Researcher: What kind of surface does this minibinder cover? The target is an HPt domain-containing protein from Thermodesulfobacteriota.

Target sequence: MIKNMSQPLSVEKIKTHLAEQFSLPTDQIEMMLPSFLAALRSHMQNLENALEGNNPVLLGRAGHTIKGAFLNLGLDECAQVANCIEEKGKQGDTSIDYRSLVEELRLRLDPLVRI

Starting binder, 71 residues: SLSPSEKEEVEHIKVRLTIFIGVIKGLDTKEIKALIKELSSLSVPEIIEIVKEAKREYARENGPEGAEELQ

Here is the predicted structure of the unmutated complex.
């Protein structure tokens, strides 16, 4: 399963992805970044709400949405975790510790969204 | 048609719009590729209107929290 998510995410990883994959100037990346972090915070809250509501459909949909945001920002490890939540949530799989997966995402995002 | 400088600026706007919408709405790779293709033929004012509509839709779906963010 997902393990060894030991390294916190950094704003520099996102900036590097945007510059390399989308050929954006640094000043444009810096201008957009607060909106992206706010969006991640919002998607994270929606994911947590779905977890607490014990609604597998909503959990799968929230996982899909945050996965898309992660992919666009180059956060592939987080996207893999979100994909597991999406896939297993849509299947109604009760063998998965969704709370641990959601907490893993929260802990990795915490350094990004605090700043 | 457009000068080289103006073409570069338009491409940067399209890229920013693509990423912005992709992050805000959580679009996957297939959806992003389709969006890029649609945007390739649009003018700057058309792109701006698409961003405004996407922000309104986001706010409507996420309630007051989402609307506050778009301010």
């Amino acid at each position: 399963m997902i393990k060894n998510m030991s390294q916190p995410l950094s704003v520099e990883k996102i900036k590097t992805h945007l510059a390399e994959q989308f050929s954006l100037p640094t000043d444009q990346i810096e201008m957009m970044l607060p909106s992206f972090l706010a969006a991640l915070r919002s998607h994270m809250q929606n994911l947590e709400n779905a977890l607490e509501g014990n609604n597998p459909v909503l959990l799968g949909r929230a996982g899909h949405t945050i996965k898309g945001a992660f992919l666009n920002l180059g956060l592939d490890e987080c996207a893999q975790v979100a994909n597991c939540i999406e896939e297993k949530g849509k299947q109604g799989d009760t063998s998965i510790d969704y709370r641990s997966l959601v907490e893993e995402l929260r802990l990795r995002l915490d350094p990004l969204v605090r700043i | 048609s457009l000068s080289p400088s103006e073409k570069e600026e338009v491409e940067h706007i399209k890229v920013r719009l693509t990423i912005f919408i992709g992050v805000i709405k959580g679009l996957d790779t297939k959806e992003i590729k389709a969006l890029i293709k649609e945007l390739s033929s649009l003018s700057v004012p058309e792109i701006i209107e698409i961003v405004k509509e996407a922000k309104r839709e986001y706010a409507r779906e996420n309630g007051p929290e989402g609307a506050e963010e778009l301010q």

Modeller: It covers a mostly helical surface with a hydrophobic patch and polar residues nearby, chiefly using its first helix. Every structure and change in binding here is predicted rather than measured. Each step is compared with the reference, the best design so far.

Researcher: Take Phe20→Tyr/Leu27→Asn/Asn62→Tyr. Phe20 rests on target Phe36, the Leu27 backbone hydrogen-bonds to target Asn72, and Asn62 has no steady partner.

Modeller: The combination ranks lower. No reliable bound arrangement emerges, and the replacements cannot be judged separately.

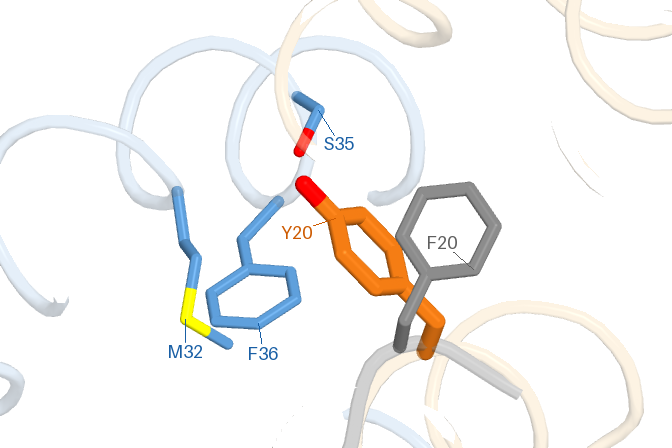
Phe20→Tyr, with the old side chain gray, the new one orange, and target Met32, Ser35 and Phe36 blue. Dashes in these pictures mark polar contacts in a single prediction; the text follows the consensus of the predictions, so the two can differ.

Researcher: What about Ile19→Tyr? This first-helix residue sits against target Leu18, Phe22, Leu24 and Phe36.

Modeller: It is expected to hurt, and the binder's placement becomes uncertain. A large ring bearing a hydroxyl probably suits that hydrophobic cluster poorly.

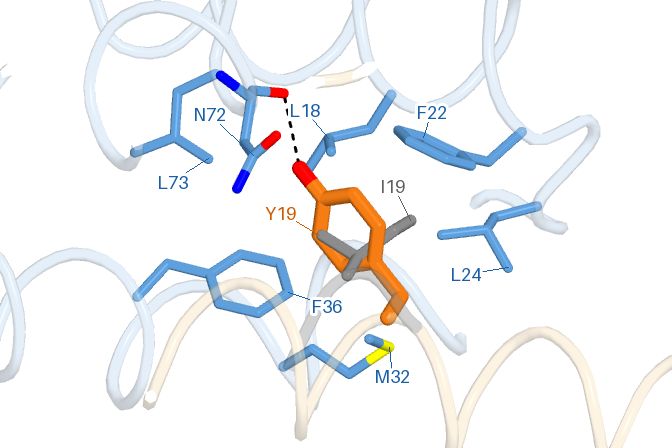
Ile19→Tyr among target Leu18, Phe22, Leu24 and Phe36.

Researcher: And Val15→Ala/Gly22→Leu/Leu27→Tyr? Val15 touches target Phe22 and Leu24, while the others make backbone hydrogen bonds to target Asn72.

Modeller: That is computed to be unfavorable, with no dependable complex. Lost packing at 15 or crowding near target Asn72 could contribute.

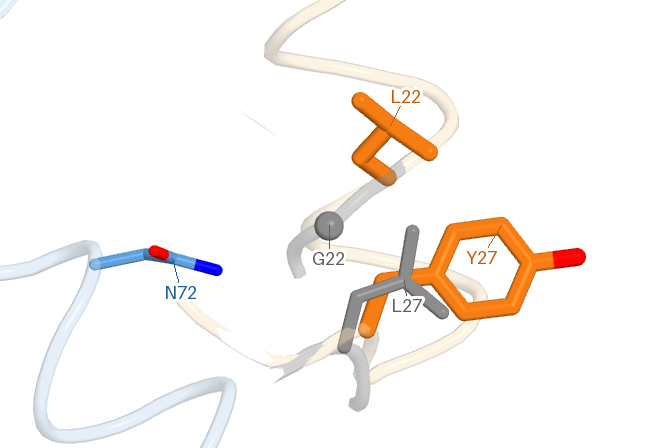
Leu27→Tyr and Gly22→Leu beside target Asn72.

Researcher: Consider Ile19→Leu/Lys25→Leu/Leu27→Val. Ile19 lies in the hydrophobic cluster, Lys25 grazes target Thr65, and Leu27 bonds to target Asn72.

Modeller: It ranks about level, so the reference stays. Leu19 keeps its neighbors except target Leu24, which binder His12 picks up, and binder Ile32 loses target Asn72. Val27 retains the backbone bond, which plausibly does not require leucine.

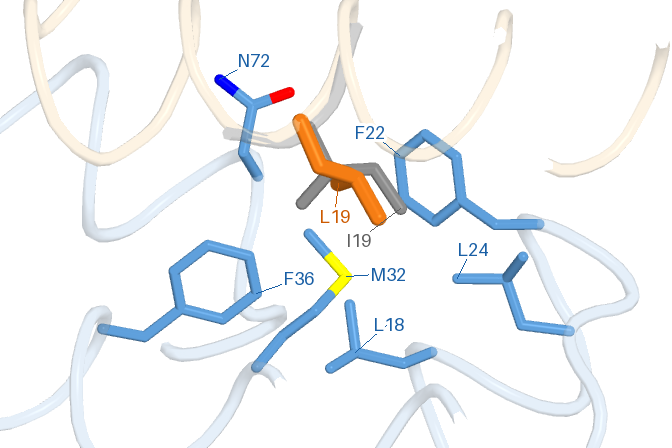
Ile19→Leu with target Leu18, Phe22, Leu24 and Phe36.

Researcher: His12, in the first helix, leans on target Pro25. What does His12→Glu do?

Modeller: It is expected to hurt, leaving the binding geometry unresolved. Charged, flexible glutamate may be a poor substitute for a ring lying against proline.

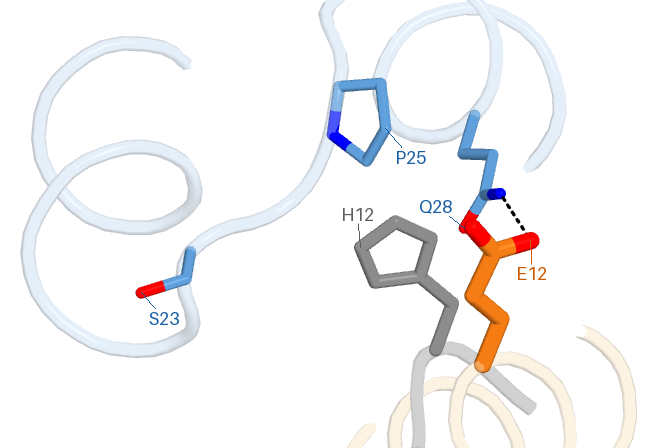
His12→Glu near target Ser23, Pro25 and Gln28.

Researcher: Next is Gly22→Tyr/Val23→Trp/Thr29→Leu. On the target, Gly22 bonds to Asn72, Val23 touches Phe36 and Leu73 with a backbone bond to His43, and Thr29 brushes Leu71.

Modeller: This ranks lower and yields no trustworthy placement. The added aromatic bulk may crowd the interface, though no replacement is isolated.

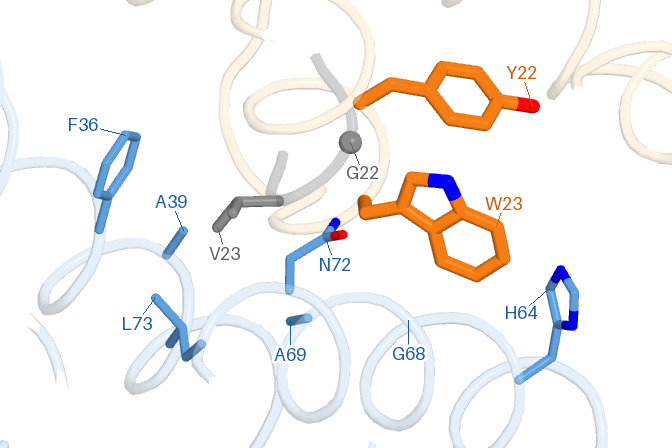
Val23→Trp and Gly22→Tyr with target Phe36, Asn72 and Leu73.

Researcher: How about Val15→Trp alone, where valine meets target Phe22 and Leu24?

Modeller: It is computed to be unfavorable. The complex is poorly defined, perhaps because the indole needs more room than this site offers.

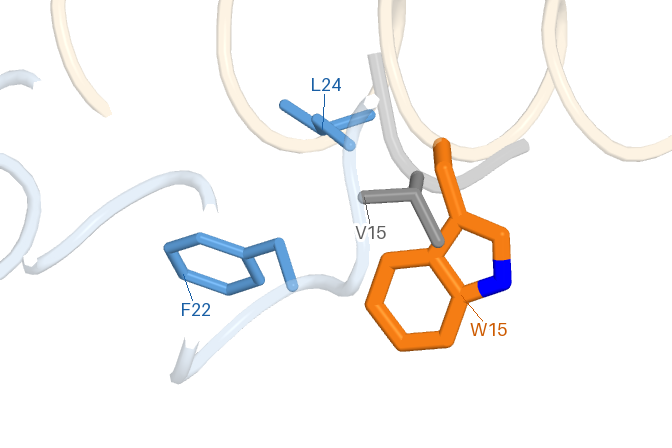
Val15→Trp beside target Phe22 and Leu24.

Researcher: And Ile24→Met/Leu27→Val/Glu31→Asp? The backbones at 24 and 27 bond to target His43 and Asn72, respectively, and Glu31 skims target His64.

Modeller: The set ranks lower, without a reliable fit. Val27 appears in the earlier neutral combination, so suspicion leans toward the other replacements, but the contacts offer no explanation.

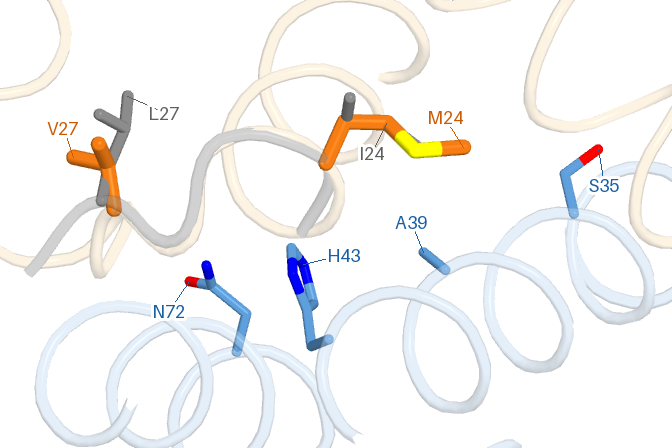
Ile24→Met and Leu27→Val with target His43 and Asn72.

Researcher: What of Val23→Ile, at the first-helix position touching target Phe36 and Leu73?

Modeller: It ranks far higher and becomes the reference. Ile23 keeps those contacts and the backbone bond to target His43. Binder His12 gains target Leu24, and binder Phe20 gains target Met32 and Ser35, while binder Val15, Ile19 and Gly22 lose target Phe22, Leu24 and Asn72, respectively. The extra carbon may fill spare space and reseat the helix.

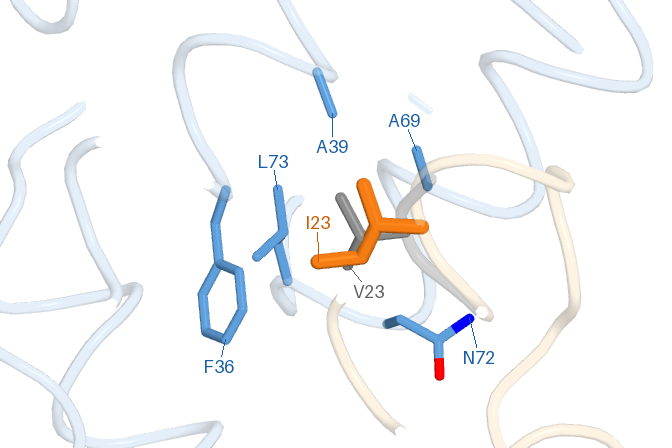
Val23→Ile among target Phe36, Ala39, Ala69 and Leu73.

Researcher: With Ile23 carried forward, consider Ile19→Phe/Phe20→Pro/Leu27→Thr. Ile19 touches target Phe22 and Phe36, Phe20 covers target Met32, Ser35 and Phe36, and Leu27 still bonds to target Asn72.

Modeller: That is expected to hurt badly, and no credible complex forms. Proline disrupts helical hydrogen bonding, making it a plausible but unproven cause.

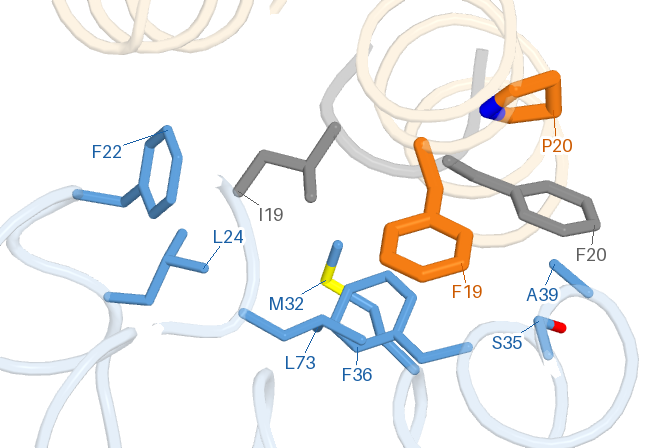
Ile19→Phe and Phe20→Pro with target Phe22, Met32 and Phe36.

Researcher: What about Ile13→Ser/Ile24→Asn/Tyr58→Thr? Ile13 grazes target Gln28, and Ile24 bonds to target His43. Tyr58, in the third helix, lies against target Ser42 and His43, hydrogen-bonding to both and to Asn46.

Modeller: It ranks far lower, with placement uncertain. Threonine probably cannot span tyrosine's network, although losing either isoleucine could also matter.

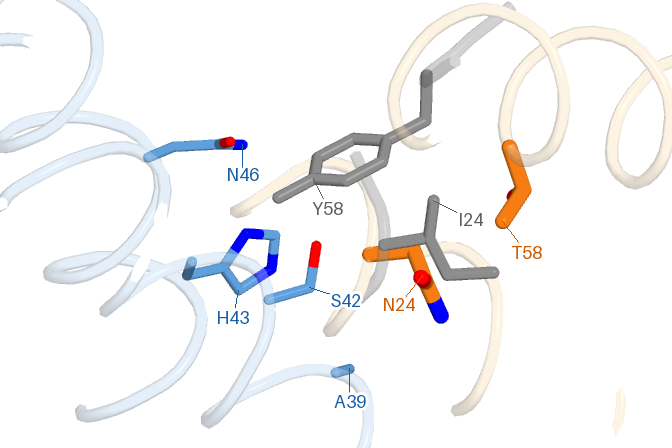
Tyr58→Thr and Ile24→Asn near target Ser42, His43 and Asn46.

Researcher: Thr29, in the second helix, only brushes target Gln21, Phe22, Leu71 and Asn72. How does Thr29→Val fare?

Modeller: It is computed to be roughly neutral and is not kept. Val29 settles against target Gln21, Phe22 and Asn72, and binder Lys33 bonds to the target Gln21 backbone. Added contacts evidently need not improve predicted binding.

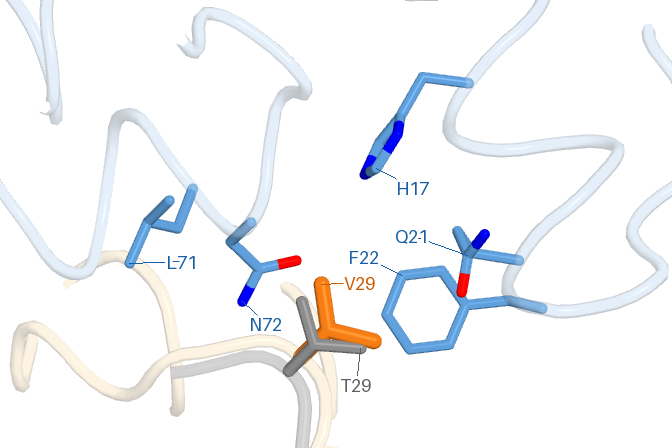
Thr29→Val beside target Gln21, Phe22 and Asn72.

Researcher: And Glu9→Leu? That first-helix glutamate hydrogen-bonds to target Gln28.

Modeller: It is computed to be strongly unfavorable, with no convincing bound structure. Leucine's side chain cannot make that bond, which may help anchor this end of the helix.

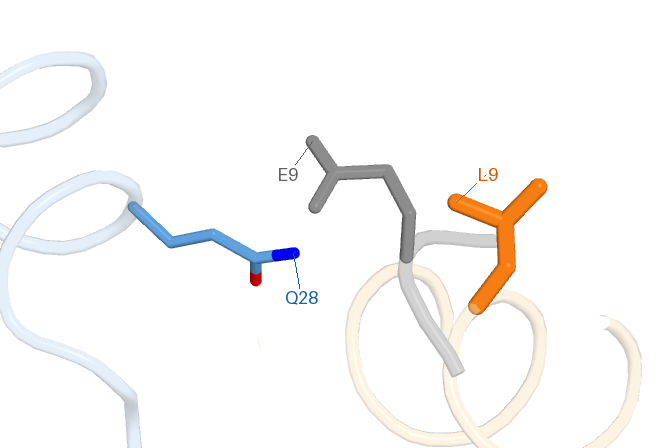
Glu9→Leu beside target Gln28.

Researcher: Glu69, in the fourth helix, touches target Arg41 and Ser42 and forms a salt bridge with the arginine. What happens with Glu69→Trp?

Modeller: It ranks far lower. Trp69 leaves target Arg41 and lies against Ala38, Ala39 and Ser42, bonding to the serine. Despite some gains elsewhere, binder Phe20 loses target Met32 and Phe36, and binder Ile23 loses target Leu73. The salt bridge goes too, but the larger problem may be a bulky ring disturbing the central packing.

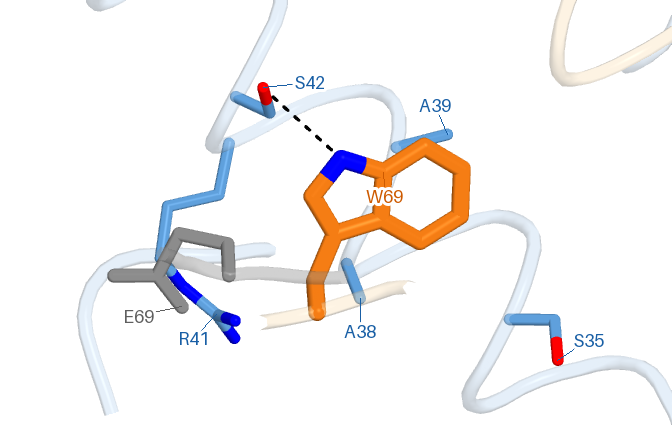
Glu69→Trp with target Ala38, Ala39, Arg41 and Ser42.

Researcher: In the same helix, Gly66 makes a backbone bond to target Ser42. What about Gly66→Ala?

Modeller: It is expected to hurt. The bond survives, Ala66 reaches target Asn46, and binder Tyr58 adds a bond to target Ser42, so the contacts do not explain the decline.

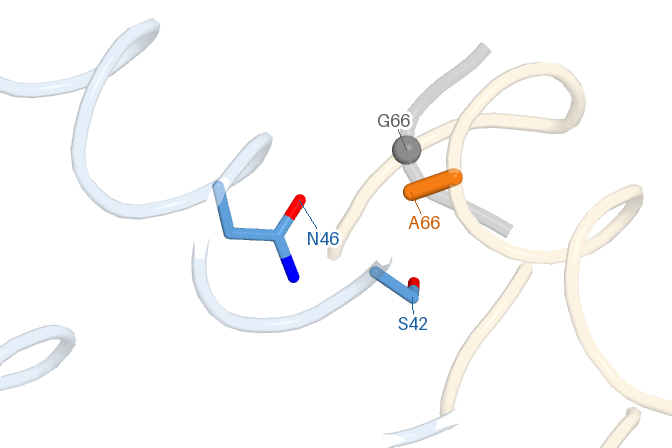
Gly66→Ala near target Ser42 and Asn46.

Researcher: Take Arg16→Leu in the first helix. Arginine hydrogen-bonds to target Gln28 and lies along Gln28, Met31 and Met32.

Modeller: This is expected to help and becomes the reference. Leu16 contacts target Leu24, Gln28, Ile29, Met32 and Phe36, while binder Val15 and Ile19 gain target Phe22 and Leu18, respectively. Nonpolar packing in this hydrophobic patch seems to outweigh the lost hydrogen bond.

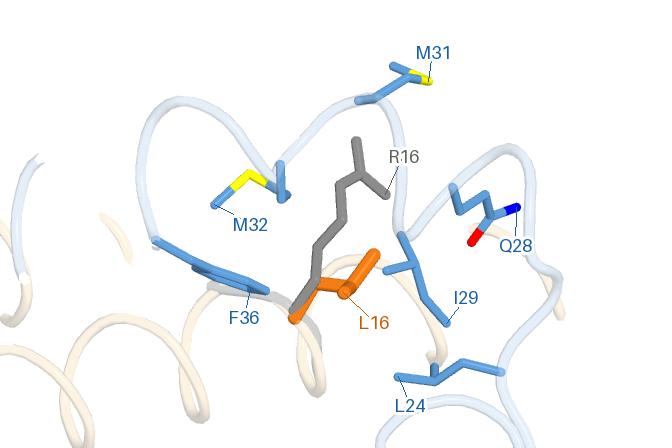
Arg16→Leu among target Leu24, Gln28, Ile29, Met32 and Phe36.

Researcher: With Leu16 and Ile23 in place, how does Phe20→Leu compare? The ring covers target Met32, Ser35 and Phe36.

Modeller: It ranks about the same, so Phe20 stays. Leucine meets the same residues, and binder Leu70 gains target Ser42. An aromatic ring appears dispensable here.

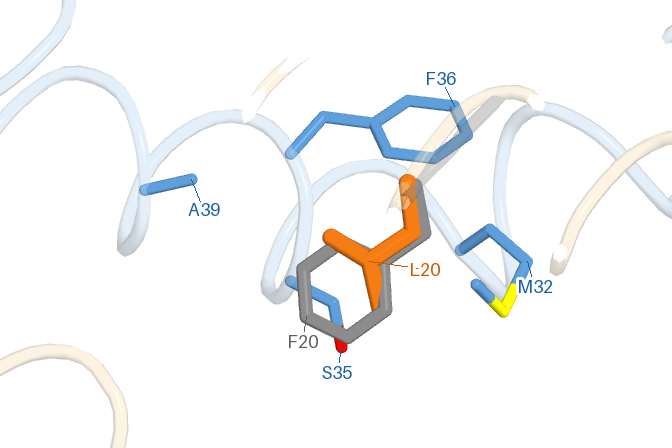
Phe20→Leu with target Met32, Ser35 and Phe36.

Researcher: And Phe20→Tyr/Ile32→Thr/Glu69→Leu? Phe20 covers that same patch, second-helix Ile32 touches target Phe22, and Glu69 contacts target Ser42 and pairs with Arg41.

Modeller: Together they are computed to be favorable and join the reference. Tyr20 keeps the ring's contacts, Thr32 retains target Phe22 and adds packing and a hydrogen bond with Asn72, and Leu69 rests on target Arg41 and Ser42 without the salt bridge. Other contacts shift, with binder Ile23 exchanging target Asn72 for Ala69. The new hydrogen bond may contribute, but no replacement can take sole credit.

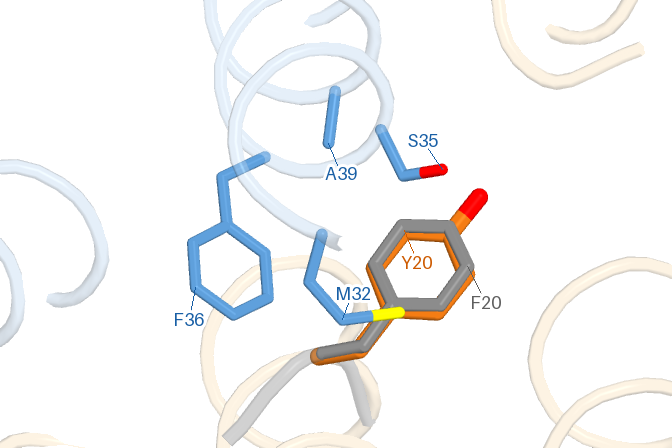
Phe20→Tyr beside target Met32, Ser35, Phe36 and Ala39.

Researcher: From there, what does Tyr20→Leu do, where tyrosine meets target Met32, Ser35 and Phe36?

Modeller: It is expected to make little difference, and Tyr20 remains. Leucine keeps those contacts. This suggests the previous step's gain owes more to Thr32, Leu69 or both than to tyrosine.

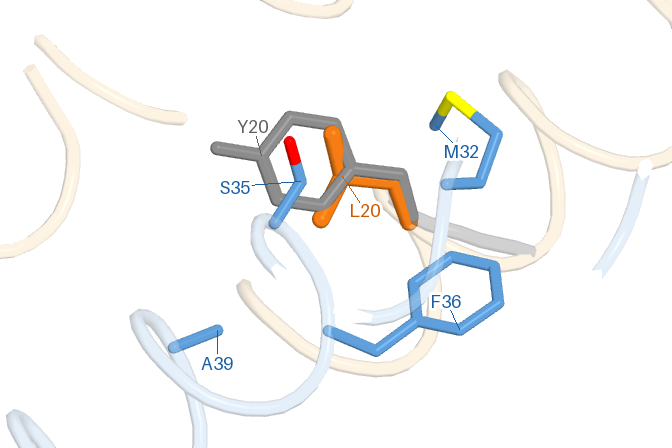
Tyr20→Leu with target Met32, Ser35 and Phe36.

Researcher: Which design ranks highest overall?

Modeller: The one carrying Arg16→Leu/Phe20→Tyr/Val23→Ile/Ile32→Thr/Glu69→Leu. It ranks far above the start, and its interface is predicted with confidence.

Its sequence is: SLSPSEKEEVEHIKVLLTIYIGIIKGLDTKETKALIKELSSLSVPEIIEIVKEAKREYARENGPEGAELLQ

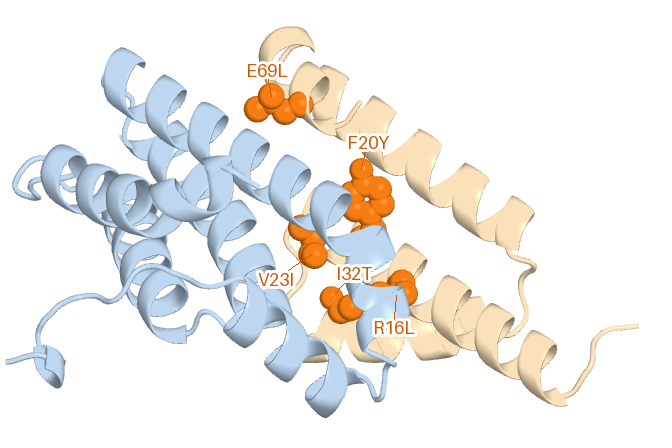
The whole final complex, with the target pale blue, the binder pale orange and side chains that differ from the start as orange spheres.

Researcher: So what does this target want from a binder?

Modeller: The predictions favor medium-sized hydrophobic side chains along the first helix, facing target Phe22, Leu24, Met32, Phe36 and Leu73. Binder Ile23 and Leu16 have the clearest support, each from a single replacement. Position 19 suits isoleucine, and apparently leucine, while 20 accepts phenylalanine, leucine or, in the final combination, tyrosine.

Around that core, they favor keeping binder Glu9 at target Gln28, binder His12 at target Pro25, and glycine at binder position 66. Support for binder Tyr58 at target Ser42, His43 and Asn46, binder Thr32 at target Asn72, and binder Leu69 at target Arg41 comes only from contacts and combined replacements.

They disfavor tryptophan at binder positions 15 and 69, tyrosine at 19, leucine at 9, glutamate at 12 and alanine at 66. Less certainly, they also argue against proline at 20 and very bulky side chains at 22 and 23.